The target is a nucleotidyltransferase family protein from Ignavibacteria; the sequence shown may be one domain of it.

Target sequence: MIQLPKDFSEFLKLLNSKQVEYLVIGGWAVGFYGYPRATGDMDIWVSRSEENASKIVETMNEFGFNVPNLSPDLFTKENQVTRLGVPPIRIEILTTISGVSFNECFNNRQTVLMNEVNINIIGLEDLRKNKASAKRYKDLDDFEKLSG

Starting binder, a 75-residue minibinder: MRIFEAYYFGPNGEEEFFDRIEIDKDELTIDEYRDLLDDVEDAVEEAGIVFNGVVVRDVTDPDDPVIPPLAYFGR

The predicted pose of the binder on its target:
């Protein structure tokens, strides 16, 4: 069984207490389903409604992230990624993932108890669709030359 | 082609311009945006800059208000 670091469980507790609509995805979701261990960022996919975005901002403020210009606009638009913290404790919040839609995945979610925290996790079929669709763009490897 | 401007946040929270980045694509996927953030963060760190975060703004069309912002904030 995968154990949640304390900071991740505290963040998820706040999301739950604010009634944020979210899904844990990525490596932590893969680990839940018994595949390779999850290490690194916790990836959280969120609903883009304005109500949800406001709740996310409240969560981030109460958790103690000191984010310049933090605003609900970070969470209402497609293709937004916001990262919080530094390794080994980083949380990544996404408004889009490849191949699937939030409302359908939320309706199909798994809700599990882990470290005394109820966690909303993307369903296995939806995770498979996401992984089949998600491809990192390899041309960005040629992009490494930011200075020249 | 998409054009991005990368900024870092200095110790006092000020944004400082870091680099201009051109990608020969009309659209990026969410995973490509995640890679872009990784590359910018790594480049700022490799430059020896003290920073509290980075932000990468899509500036391809200054008259198009629907271009999604891309943001990263360190603790």

Every structure and every outcome on this page is a structure prediction model's view of the interface, not a lab result.

The first mutant combines two swaps in helix 1, arginine 34 to leucine and aspartate 35 to tryptophan. Predicted summary: a large setback against the parent sequence, meaning the best design so far, which stays as it is. In the parent, the binder's Arg34 forms salt bridges with the target's Asp43 and Glu92 and lies against Val81 and Leu94, while Asp35 pairs with the target's Arg136. Leu34 keeps only Val81, and Trp35 moves to the target's Leu140 and Phe143. The loss of charge pairing at both positions probably hurts, though the shares can't be separated.

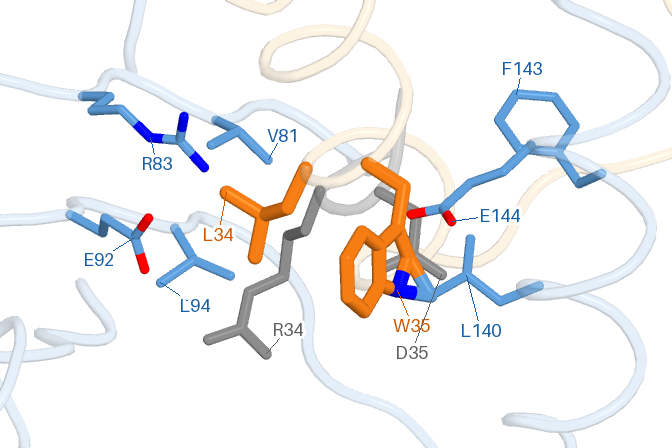
Close-up of arginine 34 to leucine and aspartate 35 to tryptophan, with old side chains gray, new ones orange and the target's residues blue, including Val81, Arg83, Glu92 and Leu94. In every panel, a dashed line is a polar contact in that particular model; the description keeps to bonds found in a majority of the models.

The next mutant pairs aspartate 31 to glutamate, in helix 1, with tyrosine 72 to aspartate, in strand 4. The predicted verdict is a heavy loss, and neither swap is kept. In the parent, Asp31 rests against the target's Arg136 and Tyr72 grazes Arg83 and Gly85. The model can't place the mutant reliably, so there are no new contacts to compare. Replacing an aromatic ring with a small charged group at 72 may contribute.

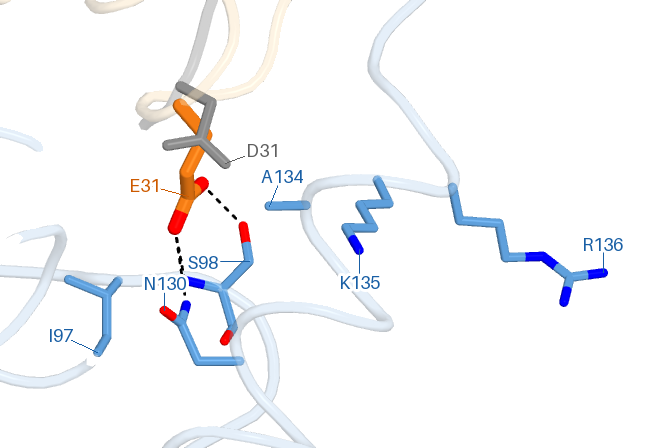
Close-up of aspartate 31 to glutamate, with the target's Ile97, Ser98, Ala134 and Arg136 among the residues drawn.

Leucine 36 to valine, in helix 1, is tried with leucine 70 to glutamate, in strand 4. This mutant shows much poorer predicted binding, so the parent sequence is unchanged. Leu36 has no lasting contact with the target, while Leu70 lightly touches the target's Gln80 and Val81. The mutant's pose is too uncertain to read. A plausible reason is the negative charge placed where a greasy side chain meets Val81.

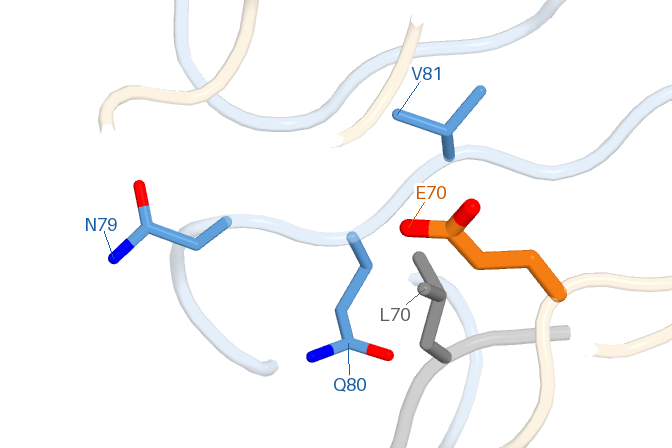
Close-up of leucine 70 to glutamate, with the target's Asn79, Gln80 and Val81.

Another mutant carries arginine 34 to lysine, in helix 1, and arginine 75 to leucine, at the C-terminal end. Its predicted affinity, set against the parent sequence, comes out far behind, and both swaps are dropped. Arg34 holds the salt bridges to the target's Asp43 and Glu92; Arg75 makes no steady contact. Lysine keeps the positive charge but not arginine's broader, flat charged group, which may matter here. No dependable pose exists to test that, and the swap at 75 is a confounder.

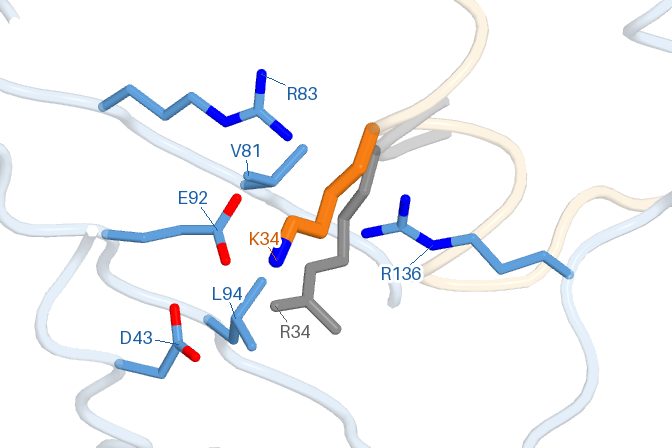
Close-up of arginine 34 to lysine, the variant laid onto the earlier design's pose, with the target's Asp43, Val81, Glu92 and Leu94 among the residues drawn.

Two strand 4 swaps come next: leucine 70 to alanine and tyrosine 72 to phenylalanine. The prediction for the pair is unfavorable, and the parent sequence stands. Ala70 still rests against the target's Val81, and Phe72 lies on Arg83 and Arg90, where Tyr72 only grazes Arg83 and Gly85. Nearby, the binder's Ile67 gains Lys77 and Pro69 gains a backbone hydrogen bond with Val81. The listed contacts increase, so they don't explain the loss.

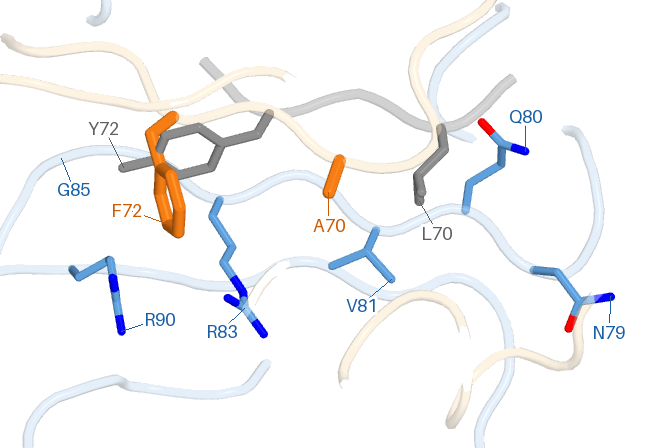
Close-up of tyrosine 72 to phenylalanine and leucine 70 to alanine, with the target's Gln80, Val81, Arg83 and Arg90 among the residues drawn.

Alanine 71 to serine, in strand 4, is paired with phenylalanine 73 to proline, in the loop that follows. If made together, these swaps would probably compromise binding, so neither is carried forward. Ser71 rests on the target's Arg83, which Ala71 only brushes, and the binder's Glu41 gains a salt bridge to the same arginine. Position 73, however, loses its backbone-to-backbone hydrogen bond with Arg83, and Pro73 makes only slight contact with Leu84, Gly85 and Val86. That lost bond is a likely contributor.

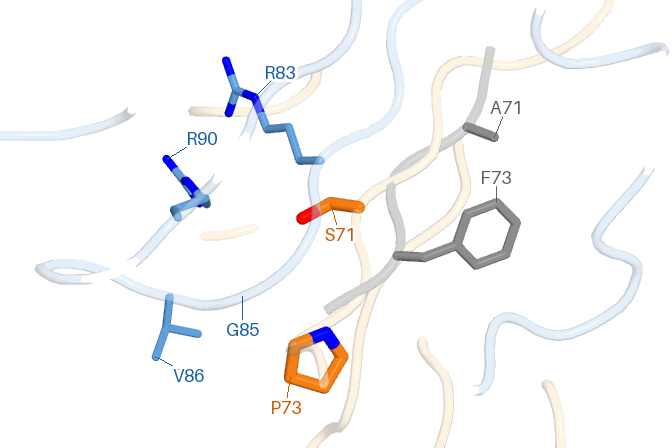
Close-up of phenylalanine 73 to proline and alanine 71 to serine, the old binder laid onto the new pose, with the target's Arg83, Gly85, Val86 and Arg90.

Leucine 70 to glutamate returns, this time with arginine 75 to lysine. Predicted summary: a large setback, with the parent sequence retained. Again the model finds no trustworthy placement, and Arg75 has no steady contact to lose. The acidic swap at 70 now appears in two failed predictions with different partners, which makes its charge a stronger suspect without isolating it.

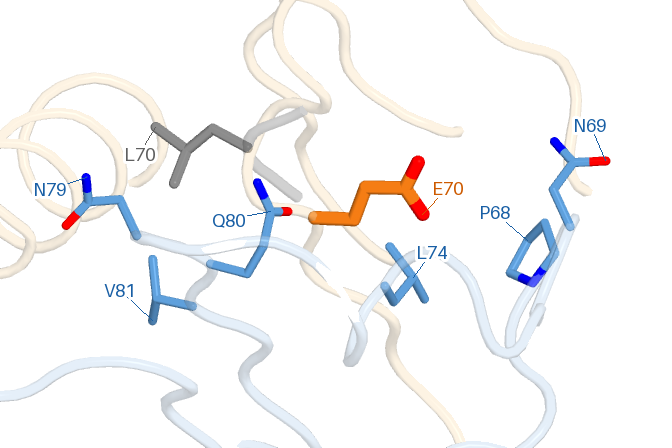
Close-up of leucine 70 to glutamate, the variant laid onto the earlier design's pose, with the target's Pro68, Leu74, Gln80 and Val81 among the residues drawn.

Lysine 25 to isoleucine, in a loop, joins leucine 37 to glutamine, in helix 1. The predicted verdict is a heavy loss, and the parent sequence keeps both original residues. Position 25 touches nothing on the target before or after. Leu37 lies against the target's Val81 and Arg83; Gln37 keeps Arg83 but loses Val81. Glu41 gains a salt bridge to Arg83, evidently without rescuing the mutant. A polar side chain probably suits the spot beside Val81 less well.

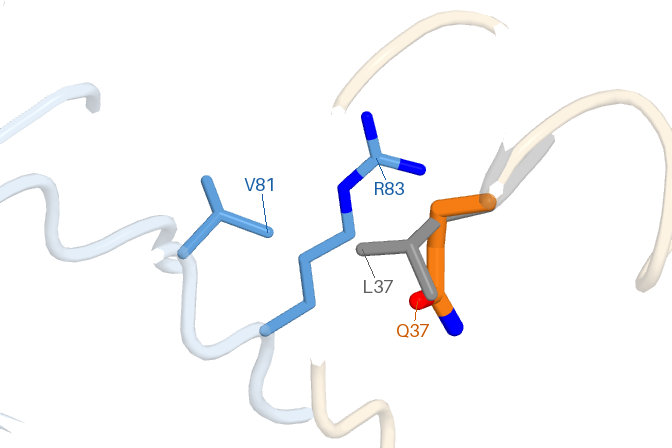
Close-up of leucine 37 to glutamine, with the target's Val81 and Arg83.

A milder pair is lysine 25 to arginine and leucine 70 to valine. This mutant shows essentially unchanged predicted binding, and the parent sequence is not updated. Arg25 still makes no steady contact, and Val70 loses Leu70's light touch on the target's Gln80 and Val81. Tyr72 gains a hydrogen bond to Arg90. Valine is smaller but still greasy, which may be why it is tolerated.

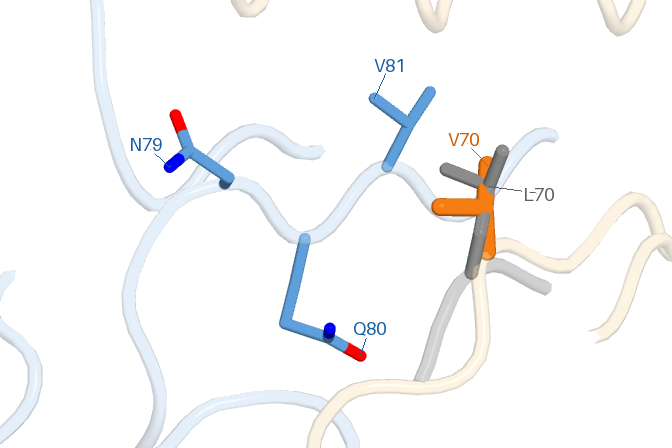
Close-up of leucine 70 to valine, with the target's Asn79, Gln80 and Val81.

Helix 1 then takes isoleucine 30 to methionine and alanine 43 to isoleucine. The mutant's predicted affinity falls behind that of the parent sequence, which remains in place. Met30 keeps the target's Asn79, Val81, Leu94 and Thr96, gains Gln80 and loses Ile97. Ile43 newly reaches Leu146. With so much contact preserved, the contacts don't account for the loss.

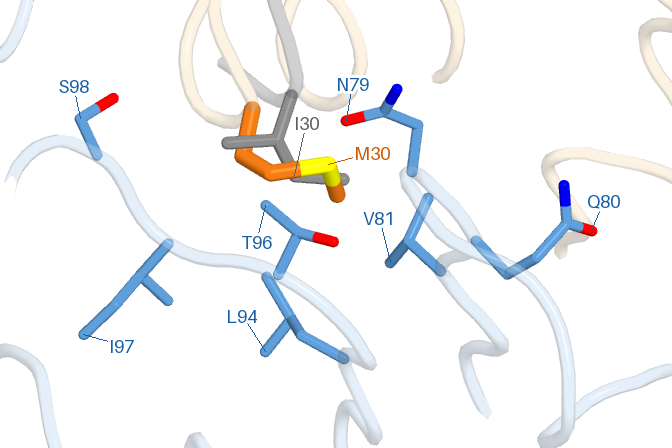
Close-up of isoleucine 30 to methionine, with the target's Val81, Leu94, Thr96 and Ile97 among the residues drawn.

Isoleucine 21 to tyrosine, in strand 2, is combined with leucine 70 to tyrosine, in strand 4. The prediction is unfavorable, and both swaps are set aside. Tyr21 loses the target's Leu146. Tyr70 rests on Val67, hydrogen-bonds to the backbone of Pro68 and forms backbone bonds with Val81 and Arg83, while Glu41 gains a salt bridge to Arg83. These gains don't explain the result, and the loss at 21 is at most a partial clue.

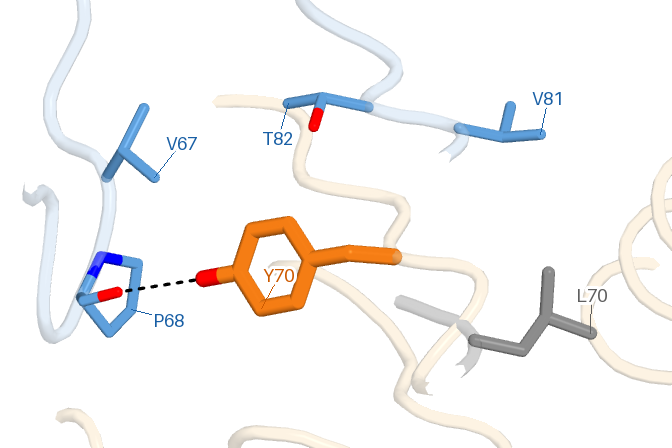
Close-up of leucine 70 to tyrosine, the old binder laid onto the new pose, with the target's Val67, Pro68, Val81 and Thr82.

Glutamate 22 to valine, in strand 2, accompanies aspartate 35 to glutamate, in helix 1. If made, they would probably leave binding about where it is, so the parent sequence stays. Position 22 has no steady contact either way. Glu35 still rests against the target's Arg136, though the salt bridge is no longer seen. Elsewhere, Glu41 pairs with Arg83 and Ile67 meets Lys77. Keeping the negative charge near Arg136 may help make the longer side chain acceptable.

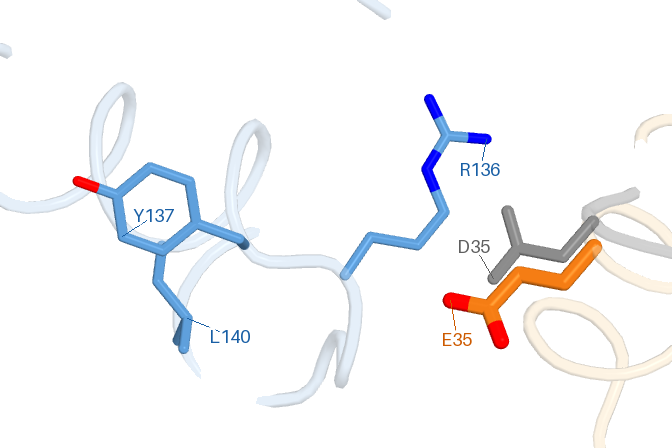
Close-up of aspartate 35 to glutamate, with the target's Arg136, Tyr137 and Leu140.

Glycine 13 to aspartate, in strand 2, is made with proline 65 to glutamine, in a loop. Predicted summary: an improvement, and both swaps enter the parent sequence. Neither original residue has a steady target contact. Asp13 now lies against the target's Pro68, and the backbone at Gln65 hydrogen-bonds to Lys77. These added contacts may explain the gain, but nothing shows which swap matters more.

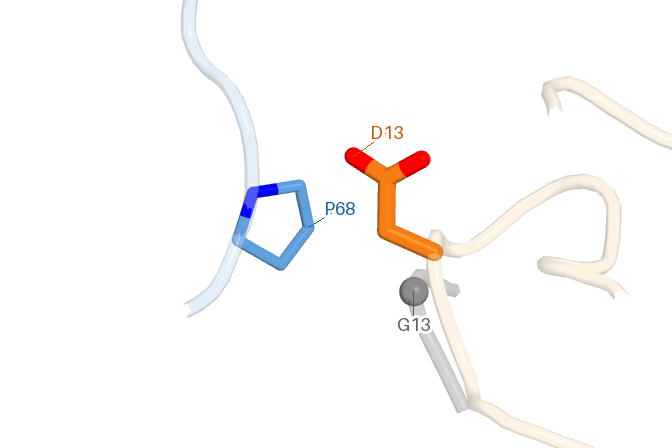
Close-up of glycine 13 to aspartate, with the target's Pro68.

On that background, aspartate 38 to tryptophan, in helix 1, is paired with proline 69 to tyrosine, in strand 4. The predicted verdict is a gain, and both are carried forward. Asp38 gives up a salt bridge with the target's Arg83, but Trp38 spreads over Arg83 and Arg90. Tyr69 rests on Gln80, where Pro69 only brushes Val81, and the binder's Leu70 gains Val67. Broad aromatic surface against the arginines plausibly compensates for the lost charge pair, with the credit still shared.

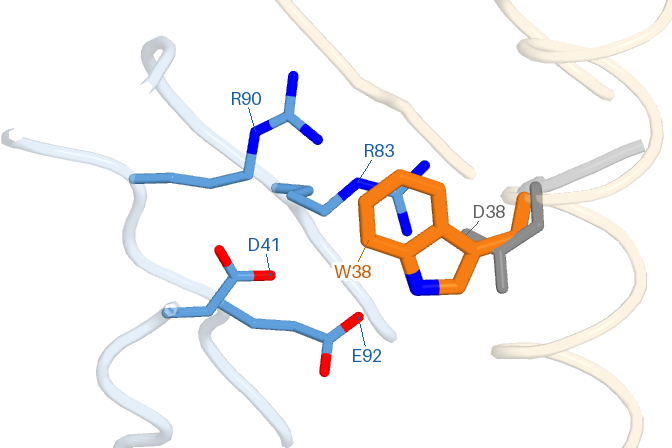
Close-up of aspartate 38 to tryptophan, with the target's Asp41, Arg83, Arg90 and Glu92.

Threonine 29 to aspartate, in the loop before helix 1, comes with tyrosine 72 to tryptophan, in strand 4. This mutant shows better predicted binding and becomes the new parent sequence. Asp29, like Thr29, only grazes the target's Asn79. Trp72 keeps Tyr72's contacts with Asn66, Val67 and Pro68 and its backbone bonds to Arg83 and Gly85, then adds Phe65, including a side-chain hydrogen bond to that residue's backbone. Ile30 gains a backbone bond to Asn79 but loses Ile97; Pro68 gains Asp73 and a backbone bond to Gln80, while Ile67 loses Leu74. The larger aromatic surface at 72 is a likely contributor, not an isolated cause.

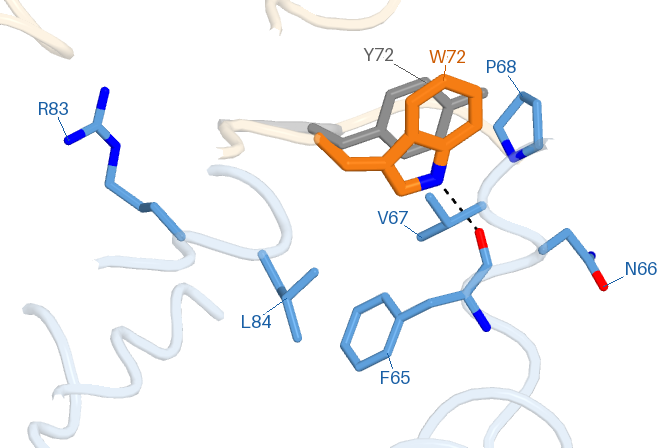
Close-up of tyrosine 72 to tryptophan, with the target's Phe65, Asn66, Val67 and Pro68 among the residues drawn.

Leucine 70 to isoleucine and phenylalanine 73 to methionine are tried on this background. Their predicted affinity comes out about even with the parent sequence, which is kept. Ile70 retains the target's Val67 and Leu74 and the backbone bond to Arg83, but loses Thr82 and the bond to Val81. Met73 keeps Val86 and loses Gly85. Glu41 gains Arg90 and Ile67 gains Asp73 and Leu74, while Ile30 loses its bond to Asn79, Leu37 loses Val81 and Pro68 loses Asp73. Similar greasy character at both positions may explain the small net effect.

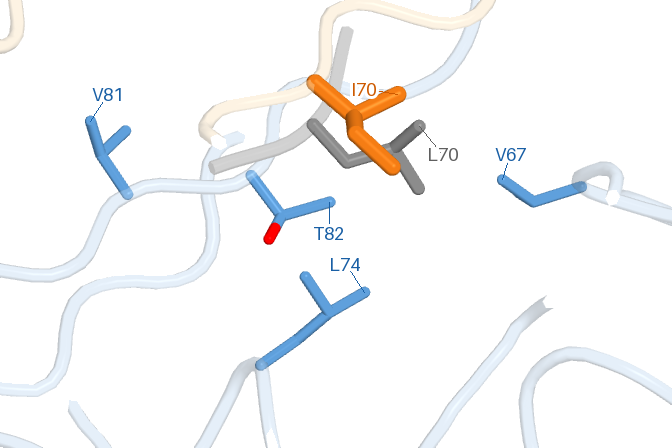
Close-up of leucine 70 to isoleucine, with the target's Val67, Leu74, Val81 and Thr82.

The overall best is therefore the parent sequence carrying Asp13, Asp29, Trp38, Gln65, Tyr69 and Trp72. It is predicted to be far better than the starting binder.

Final binder: MRIFEAYYFGPNDEEEFFDRIEIDKDELDIDEYRDLLWDVEDAVEEAGIVFNGVVVRDVTDPDDQVIPYLAWFGR

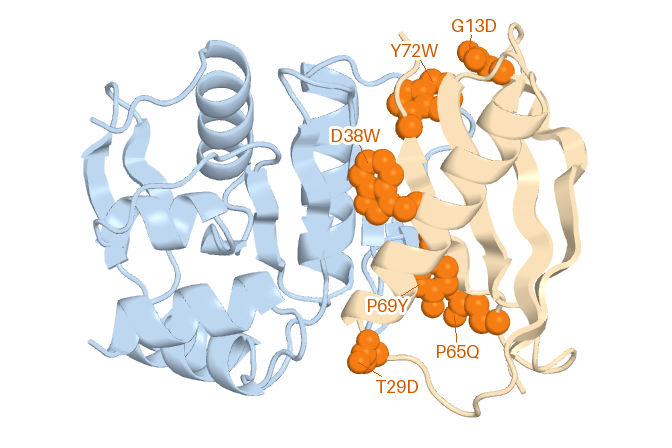
The whole final complex, target pale blue and binder pale orange, with the side chains that differ from the start as orange spheres.

What this target wants, as far as the predictions go, is a binder with helix 1 and strand 4 carrying most of the interface. They favor arginine at 34, facing the target's Asp43 and Glu92 beside Val81 and Leu94; both leucine and lysine there appear in badly failing pairs. Leucine at 37 suits Val81 and Arg83 better than glutamine seems to, and isoleucine at 30 remains the safer choice over methionine. An acid at 35 fits the neighborhood of Arg136, although the final pose shows no steady contact there.

In strand 4, position 70 favors a medium-sized greasy side chain: valine and isoleucine are roughly neutral in their pairs, alanine and tyrosine occur in worse ones, and glutamate in two far worse ones. Position 72 favors a large aromatic that also has a polar group, with tryptophan in a winning pair and phenylalanine and aspartate in losing ones. Tryptophan at 38 and tyrosine at 69 look useful together against Arg83, Arg90 and Gln80. At 73, phenylalanine or methionine looks safer than proline.

The main things to avoid are acidic groups at 70 or 72 and loss of the positive charge at 34. Extra contacts alone are a poor guide, since several mutants gain them and still fall behind. Because every mutant carries two swaps, these remain leanings for single positions, not proof.